The target is a polymerase nucleotidyl transferase domain-containing protein from Chloroflexota.

Target sequence: MAEATHTYQSNAEFLTHIDRSLLQFDPPETDELARVVESLVRAFAPDRVYIFGSRARGAAGPDSDVDLLVVVADAGPYPHRLAQEAYRSLGAHTLPFDIVFMARDEFQWRASVASSLPATVLREGHLLYAAA

Starting binder sequence: MNLSGLSPELRADAEQLIYDVDAALDNLNKAYLIAKKFQSKLGKDSAMLPETEEIMRAYDRAYEVMEDVVDILQEIAYERSQ

This is the structural model for those sequences.
Amino acid sequence: MAEATHTYQSNAEFLTHIDRSLLQFDPPETDELARVVESLVRAFAPDRVYIFGSRARGAAGPDSDVDLLVVVADAGPYPHRLAQEAYRSLGAHTLPFDIVFMARDEFQWRASVASSLPATVLREGHLLYAAA
Amino acid sequence: MNLSGLSPELRADAEQLIYDVDAALDNLNKAYLIAKKFQSKLGKDSAMLPETEEIMRAYDRAYEVMEDVVDILQEIAYERSQ
């Protein structure tokens, strides 16, 4: 399915970890996740995109959110507004994405605290994209 | 962030605060999306559109205040490590 998008240079680079680590998604859902990650990468140039939460733990039901953490160089004072912008850029989708943005420095600082979201994501989540 | 300069009791409290802040920020993110949907459904020509912008700004302020807690904890941990 990565080969269906003629406007993208390489969907395979965005999907490398997704295809191997996300066996609980069916092929249409995997394709949708890849398109969403590609959209986020093009719109925000993130350092990394992670999937976390119940889908990453293998505890998901069919209506579970798809929790994404998008790490960017600078999220400004209102990362929740970036999330709203991200939803506008996704286009049509059927999965219930829950997108969280965090600045690189904040991600690094919080990752050393076991109870933080970054530490949880590093422990239980899966990397979907990393910038070169 | 290095919390090792704090006593074990202070570290446990700081870790609980960080967890609670992260959970609150996640809920604010979700609530903000619902608020935007409400605003959109109300319509572009609604006489109440300015009032709905106050709701959006209230979420901005709430987000900023919760992030202040993390910033303050970071400052305390850094000061204690000096």

All structures and binding outcomes described here are computational predictions, and none has been measured.

The first design mutates binder residues Leu3 to Met, Asp60 to Phe and Tyr63 to Leu, and ranks lower than the starting sequence. It replaces polar groups on the second helix with hydrophobic ones, but neither binder is placed reliably on the target, so contacts cannot explain the difference. The starting sequence remains the baseline.

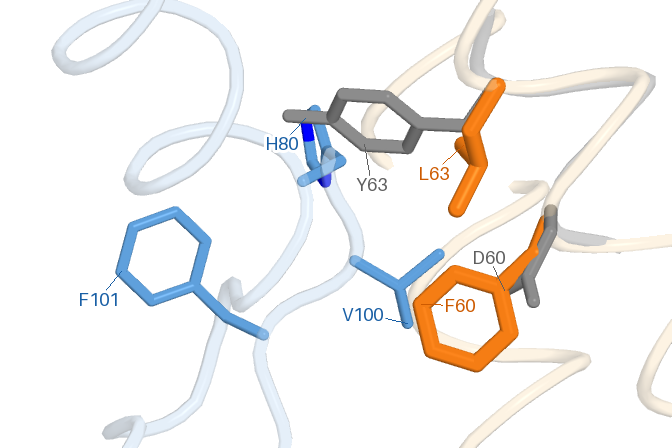
Asp60 to Phe and Tyr63 to Leu, overlaid near target His80, Val100 and Phe101, with old side chains gray, new ones orange and target residues blue. The close-ups each come from a single predicted structure, whose polar contacts are dashed; a bond that most other predictions lack is treated as absent in the text.

Mutating Leu3 to Phe and Lys30 to Glu is also disfavored by the calculation. The binder gains an aromatic ring in its N-terminal loop and reverses a charge on its first helix, but its position remains too uncertain to suggest a cause.

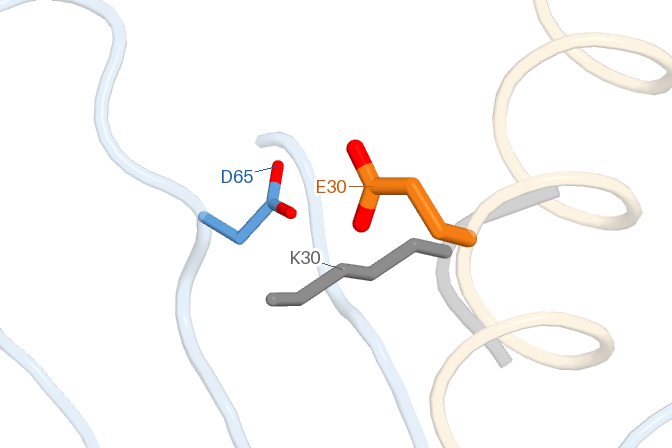
Lys30 to Glu, overlaid near target Asp65.

A design combining Tyr19 to Trp, Asn29 to Lys and Gln74 to Tyr ranks lower. These larger side chains, spread over both helices, again leave the binding mode unresolved.

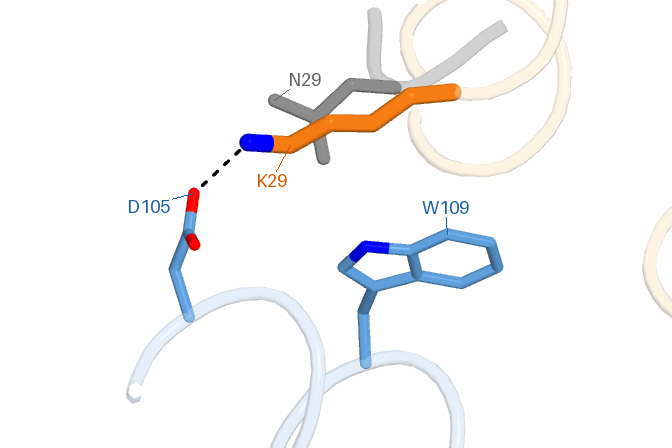
Asn29 to Lys, overlaid near target Asp105 and Trp109.

Gln74 to Ala, made alone, is predicted to boost binding and becomes the baseline. The binder now adopts a defined position, with Ala74 on its second helix resting against target Trp109. A methyl group may let the helix approach this aromatic ring more easily than a long, polar glutamine does.

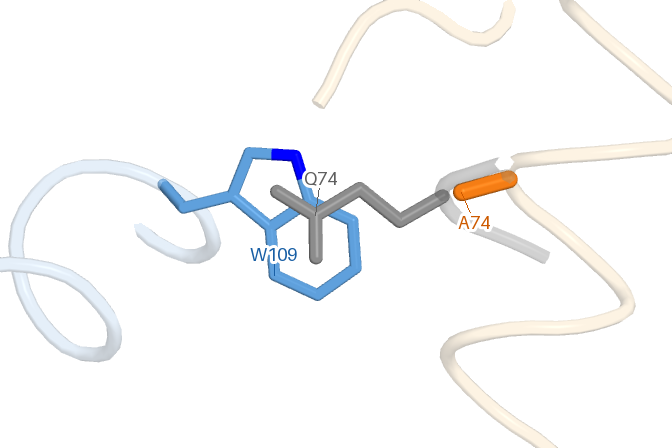
Gln74 to Ala, with target Trp109.

With Ile18 to Ala, Tyr19 to Leu and Arg57 to Trp, the next design ranks far lower. In the baseline, Ile18 lies against the target loop residues Val113 and Ser116, while Tyr19 grazes target Ser115 and Arg57 grazes target Arg81. The mutant has no dependable placement. Lost hydrophobic bulk at position 18 is a plausible cause, though the other mutations may contribute.

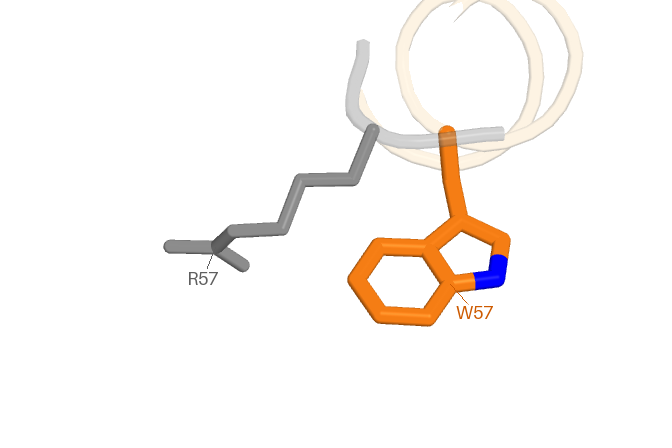
Arg57 to Trp, overlaid on the baseline pose, with no target residue close enough to show.

Lys30 to Leu, Asp60 to Asn and Asp71 to Gly together are predicted to diminish binding sharply. In the baseline, Lys30 forms a salt bridge with target Asp98. Asp60 meets target Tyr78, hydrogen-bonds to His80 and pairs with Arg81, whereas Asp71 only brushes target Trp109. Neutral replacements cannot keep the salt bridges, and glycine may loosen the second helix, either of which could explain why the binder no longer settles in one place.

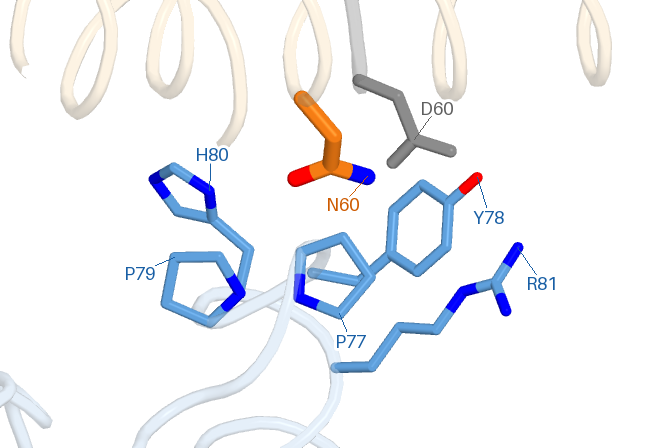
Asp60 to Asn, with target Pro77, Tyr78, Pro79, His80 and Arg81.

The design carrying Ile18 to Leu, Lys36 to Arg and Met56 to Phe ranks higher and becomes the baseline. The binder shifts, and residue 18 moves from target Val113 and Ser116 to Trp109. Arg36 keeps the lysine's contact with target Gln84, and Phe56, like the methionine, just reaches target Arg81. Binder Met1 loses its hold on target Trp109 and Ser112, but binder Val21 and Asp22 now meet Trp109, and Tyr19 meets Val113. Better coverage of this hydrophobic patch may underlie the gain, which cannot be assigned to one mutation.

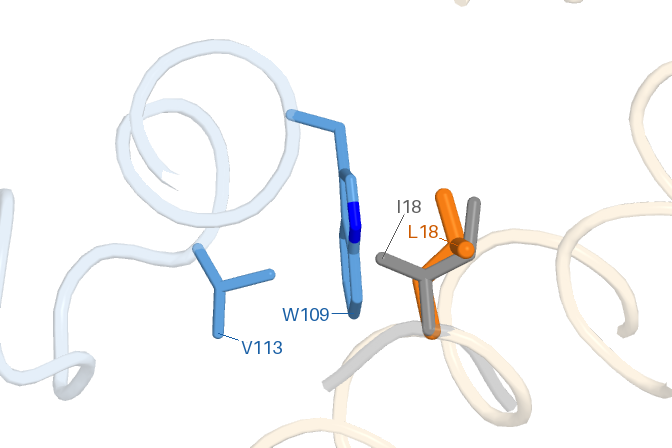
Ile18 to Leu, overlaid with target Trp109 and Val113.

Leu33 to Ile, Tyr59 to Leu and Arg80 to Glu yield a design expected to be a much weaker binder. Ile33 gains a faint contact with target Gly76 and Pro77, Leu59 loses the tyrosine's slight contact with target His80, and binder residue 80 makes no lasting contact in either form. The binder shifts, bringing its Asn29 against target His80 but pulling its Tyr19, Val21 and Asp22 off the Trp109 and Val113 patch. That loss may account for the decline.

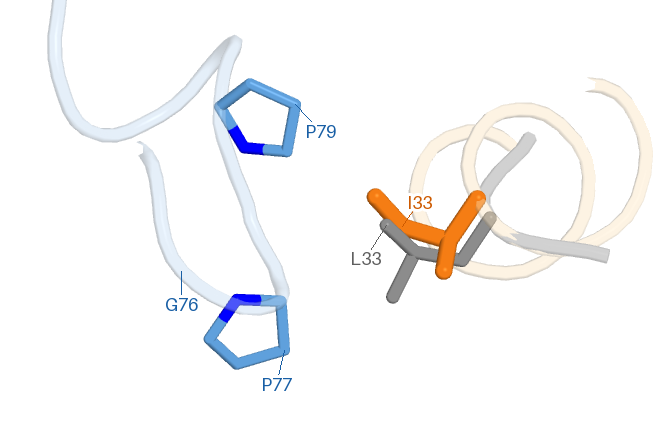
Leu33 to Ile, overlaid with target Gly76, Pro77 and Pro79.

Combining Asp22 to Ser with Leu33 to Ile and Tyr59 to Leu is favored by the calculation, and all three enter the baseline. Ser22, on the first helix, retains contact with target Trp109 and Val113 and a backbone hydrogen bond to Arg110, while trading the aspartate's salt bridge with Arg110 for a hydrogen bond. Binder Asp26 takes up that salt bridge and also bonds to the backbone of target Leu117. Ile33 now sits against target Asp98, binder Lys37 pairs with target Asp65, and Leu59 has no persistent partner. These gains appear to outweigh the contacts lost from binder Val21 and Leu25 to target Trp109, and from binder Arg36 to target Gln84. Because the previous design shares Ile33 and Leu59, the contrast probably reflects gaining Ser22, keeping binder Arg80, or both.

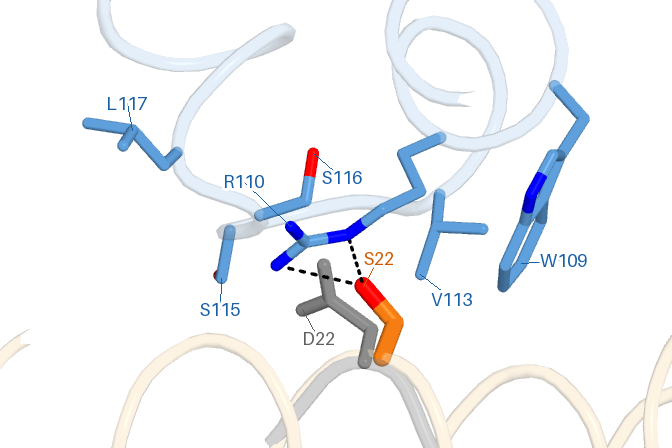
Asp22 to Ser, with target Trp109, Arg110, Val113, Ser115, Ser116 and Leu117.

A design with Asp26 to Glu, Tyr32 to Arg and Glu64 to Pro ranks far lower, and its placement becomes uncertain. All three positions are at the baseline interface: Asp26 engages target Arg110 and Leu117, Tyr32 lies against target His80, and Glu64 against target Tyr78. Glutamate keeps the charge but may be too long, arginine removes an aromatic ring, and proline is likely to distort the second helix. Their separate effects are unknown.

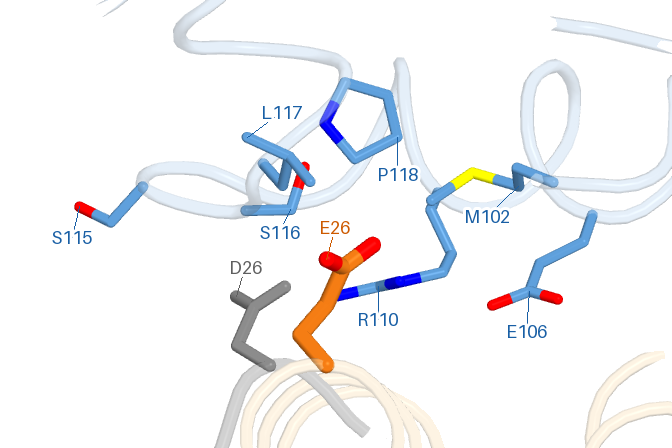
Asp26 to Glu, overlaid on the baseline pose among target residues including Glu106, Arg110 and Leu117.

Mutating Leu18 to Tyr, Phe56 to Leu and Arg57 to His is predicted to weaken binding greatly. The binder takes a different pose. Tyr18 lacks the leucine's contact with target Trp109, residue 56 moves from the edge of target Gln84 to Arg110, and His57 loses the arginine's light contact with target Arg81. The bulkier, more polar tyrosine may fit poorly beside Trp109, but it is not tested alone.

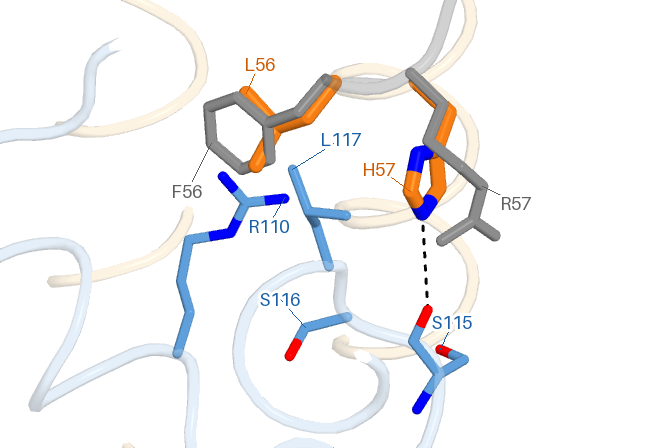
Phe56 to Leu and Arg57 to His, overlaid with target Arg110, Ser115, Ser116 and Leu117.

The design with Tyr19 to Ala and Val65 to Ala is expected to be a stronger binder and becomes the baseline. Tyr19 only skims target Val113 and Ala114, and Ala19 still skims Val113. Binder residue 65 has no stable contact before or after. The contacts do not explain the gain, although alanine's preference for helices could help.

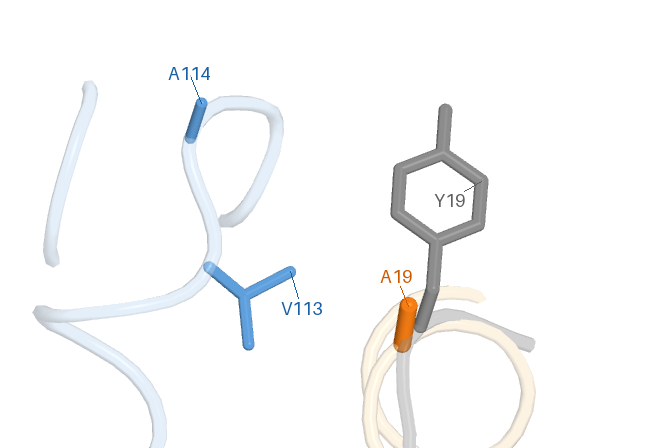
Tyr19 to Ala, with target Val113 and Ala114.

Arg36 to Met, on its own, ranks lower. In the current baseline, this first-helix arginine lies along target Tyr87 and reaches a target strand, hydrogen-bonding to the Phe97 backbone and forming a salt bridge with Asp98. Methionine touches target Ala83, Gln84 and Tyr87 but cannot replace those polar interactions, and binder Glu64 also loses contact with target Tyr78. The site appears to reward a charged tip as well as a long side chain.

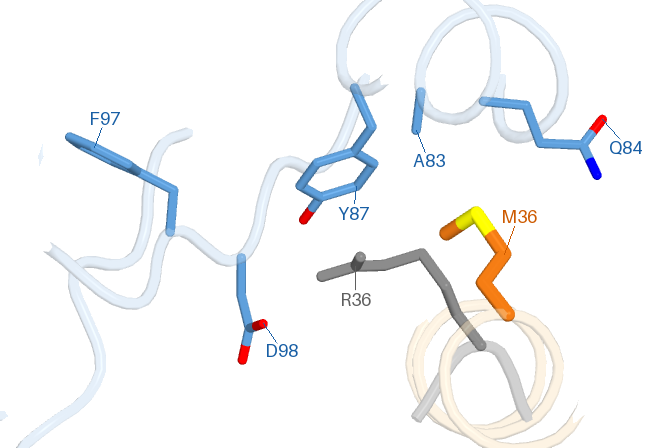
Arg36 to Met, with target Ala83, Gln84, Tyr87, Phe97 and Asp98.

Asp26 to Tyr, Tyr32 to Arg and Asp60 to Arg are strongly disfavored as a set, and leave no well-defined complex. The binder gives up the aspartates that pair with target Arg110 and Arg81, along with the ring against target His80. Arg60 would also put a positive charge beside target Arg81. Lost charge complementarity is a likely factor, though Arg32 appears in the earlier poorly ranked Glu26 design too and may share the responsibility.

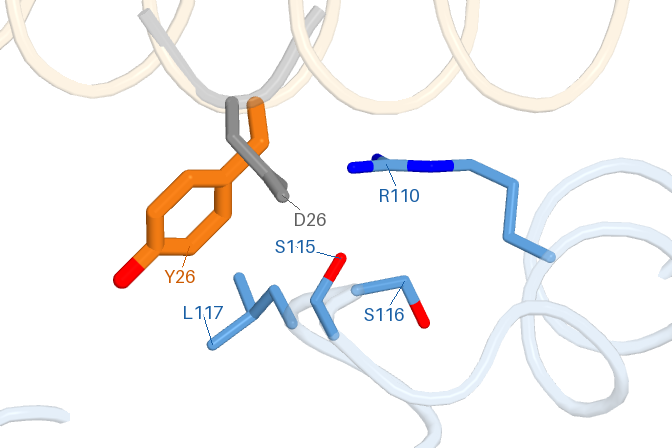
Asp26 to Tyr, overlaid on the baseline pose with target Arg110, Ser115, Ser116 and Leu117.

Ala24 to Ile leaves the ranking essentially unchanged. Neither side chain at this first-helix position holds a contact with the target, so the added bulk seems to offer nothing, and the baseline keeps alanine.

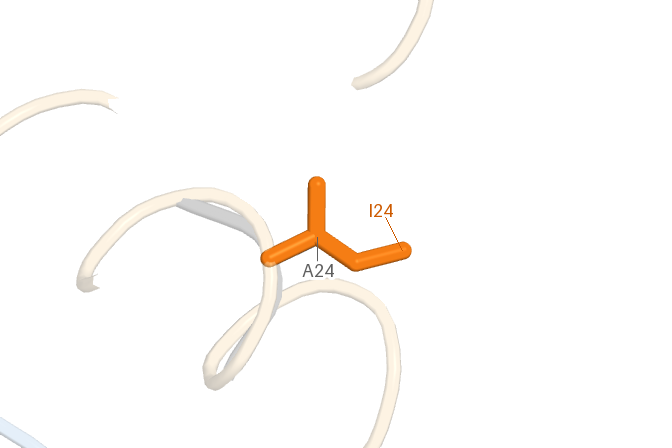
Ala24 to Ile, with no target residue close enough to show.

Ser81 to Ala likewise ranks about level with the baseline and is not retained. This position at the end of the binder's second helix makes no sustained target contact with or without its hydroxyl.

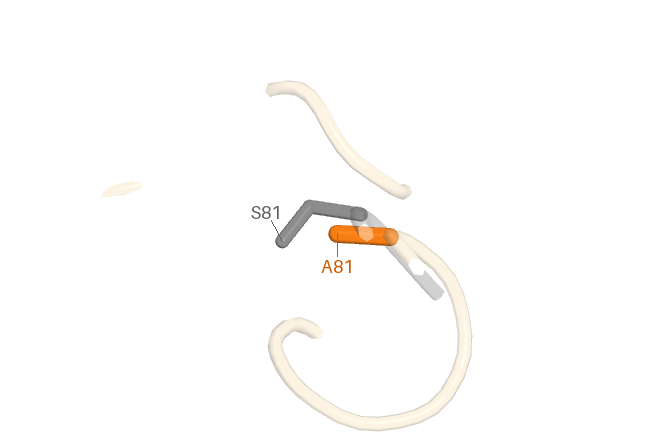
Ser81 to Ala, with no target residue close enough to show.

The best design overall is the one that introduced Ala19 and Ala65, and it also carries Leu18, Ser22, Ile33, Arg36, Phe56, Leu59 and Ala74. It ranks far higher than the starting binder, and its interface is predicted with confidence.

Final binder sequence: MNLSGLSPELRADAEQLLADVSAALDNLNKAYIIARKFQSKLGKDSAMLPETEEIFRALDRAYEAMEDVVDILAEIAYERSQ

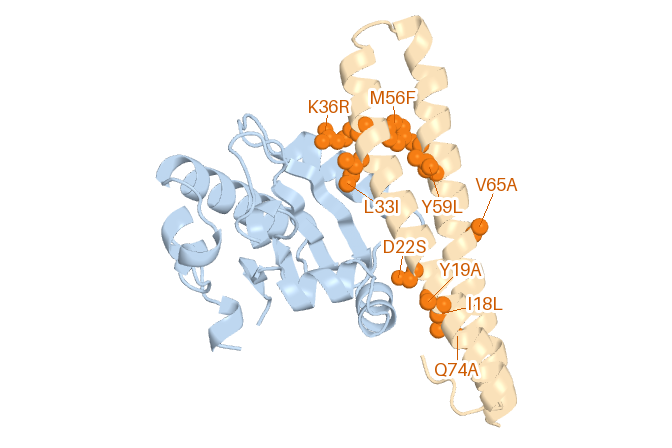
The final complex, with the target pale blue, the binder pale orange and side chains that differ from the start shown as orange spheres.

For this target, the predictions favor a binder that covers Trp109 and Val113 with modestly sized side chains: Leu18, Ser22 and Val70 all meet the tryptophan, and alanine is preferred to glutamine at nearby position 74. They also favor complementary charges, with binder Asp26 and Asp60 facing target Arg110 and Arg81, and binder Arg36 and Lys37 facing target Asp98, with Lys37 also reaching Asp65. Aromatic binder residues cover another patch, with Tyr32 and Phe56 against target His80, and Tyr63 against Pro79 while hydrogen-bonding to Glu106. Binder Glu64 adds a hydrogen bond to target Tyr78.

The clearest change to avoid is replacing Arg36 with a hydrophobic residue such as methionine. On evidence from combined mutations only, the predictions also disfavor replacing Asp26, Tyr32 or Asp60, putting alanine or tyrosine at position 18, and introducing proline or glycine into the second helix.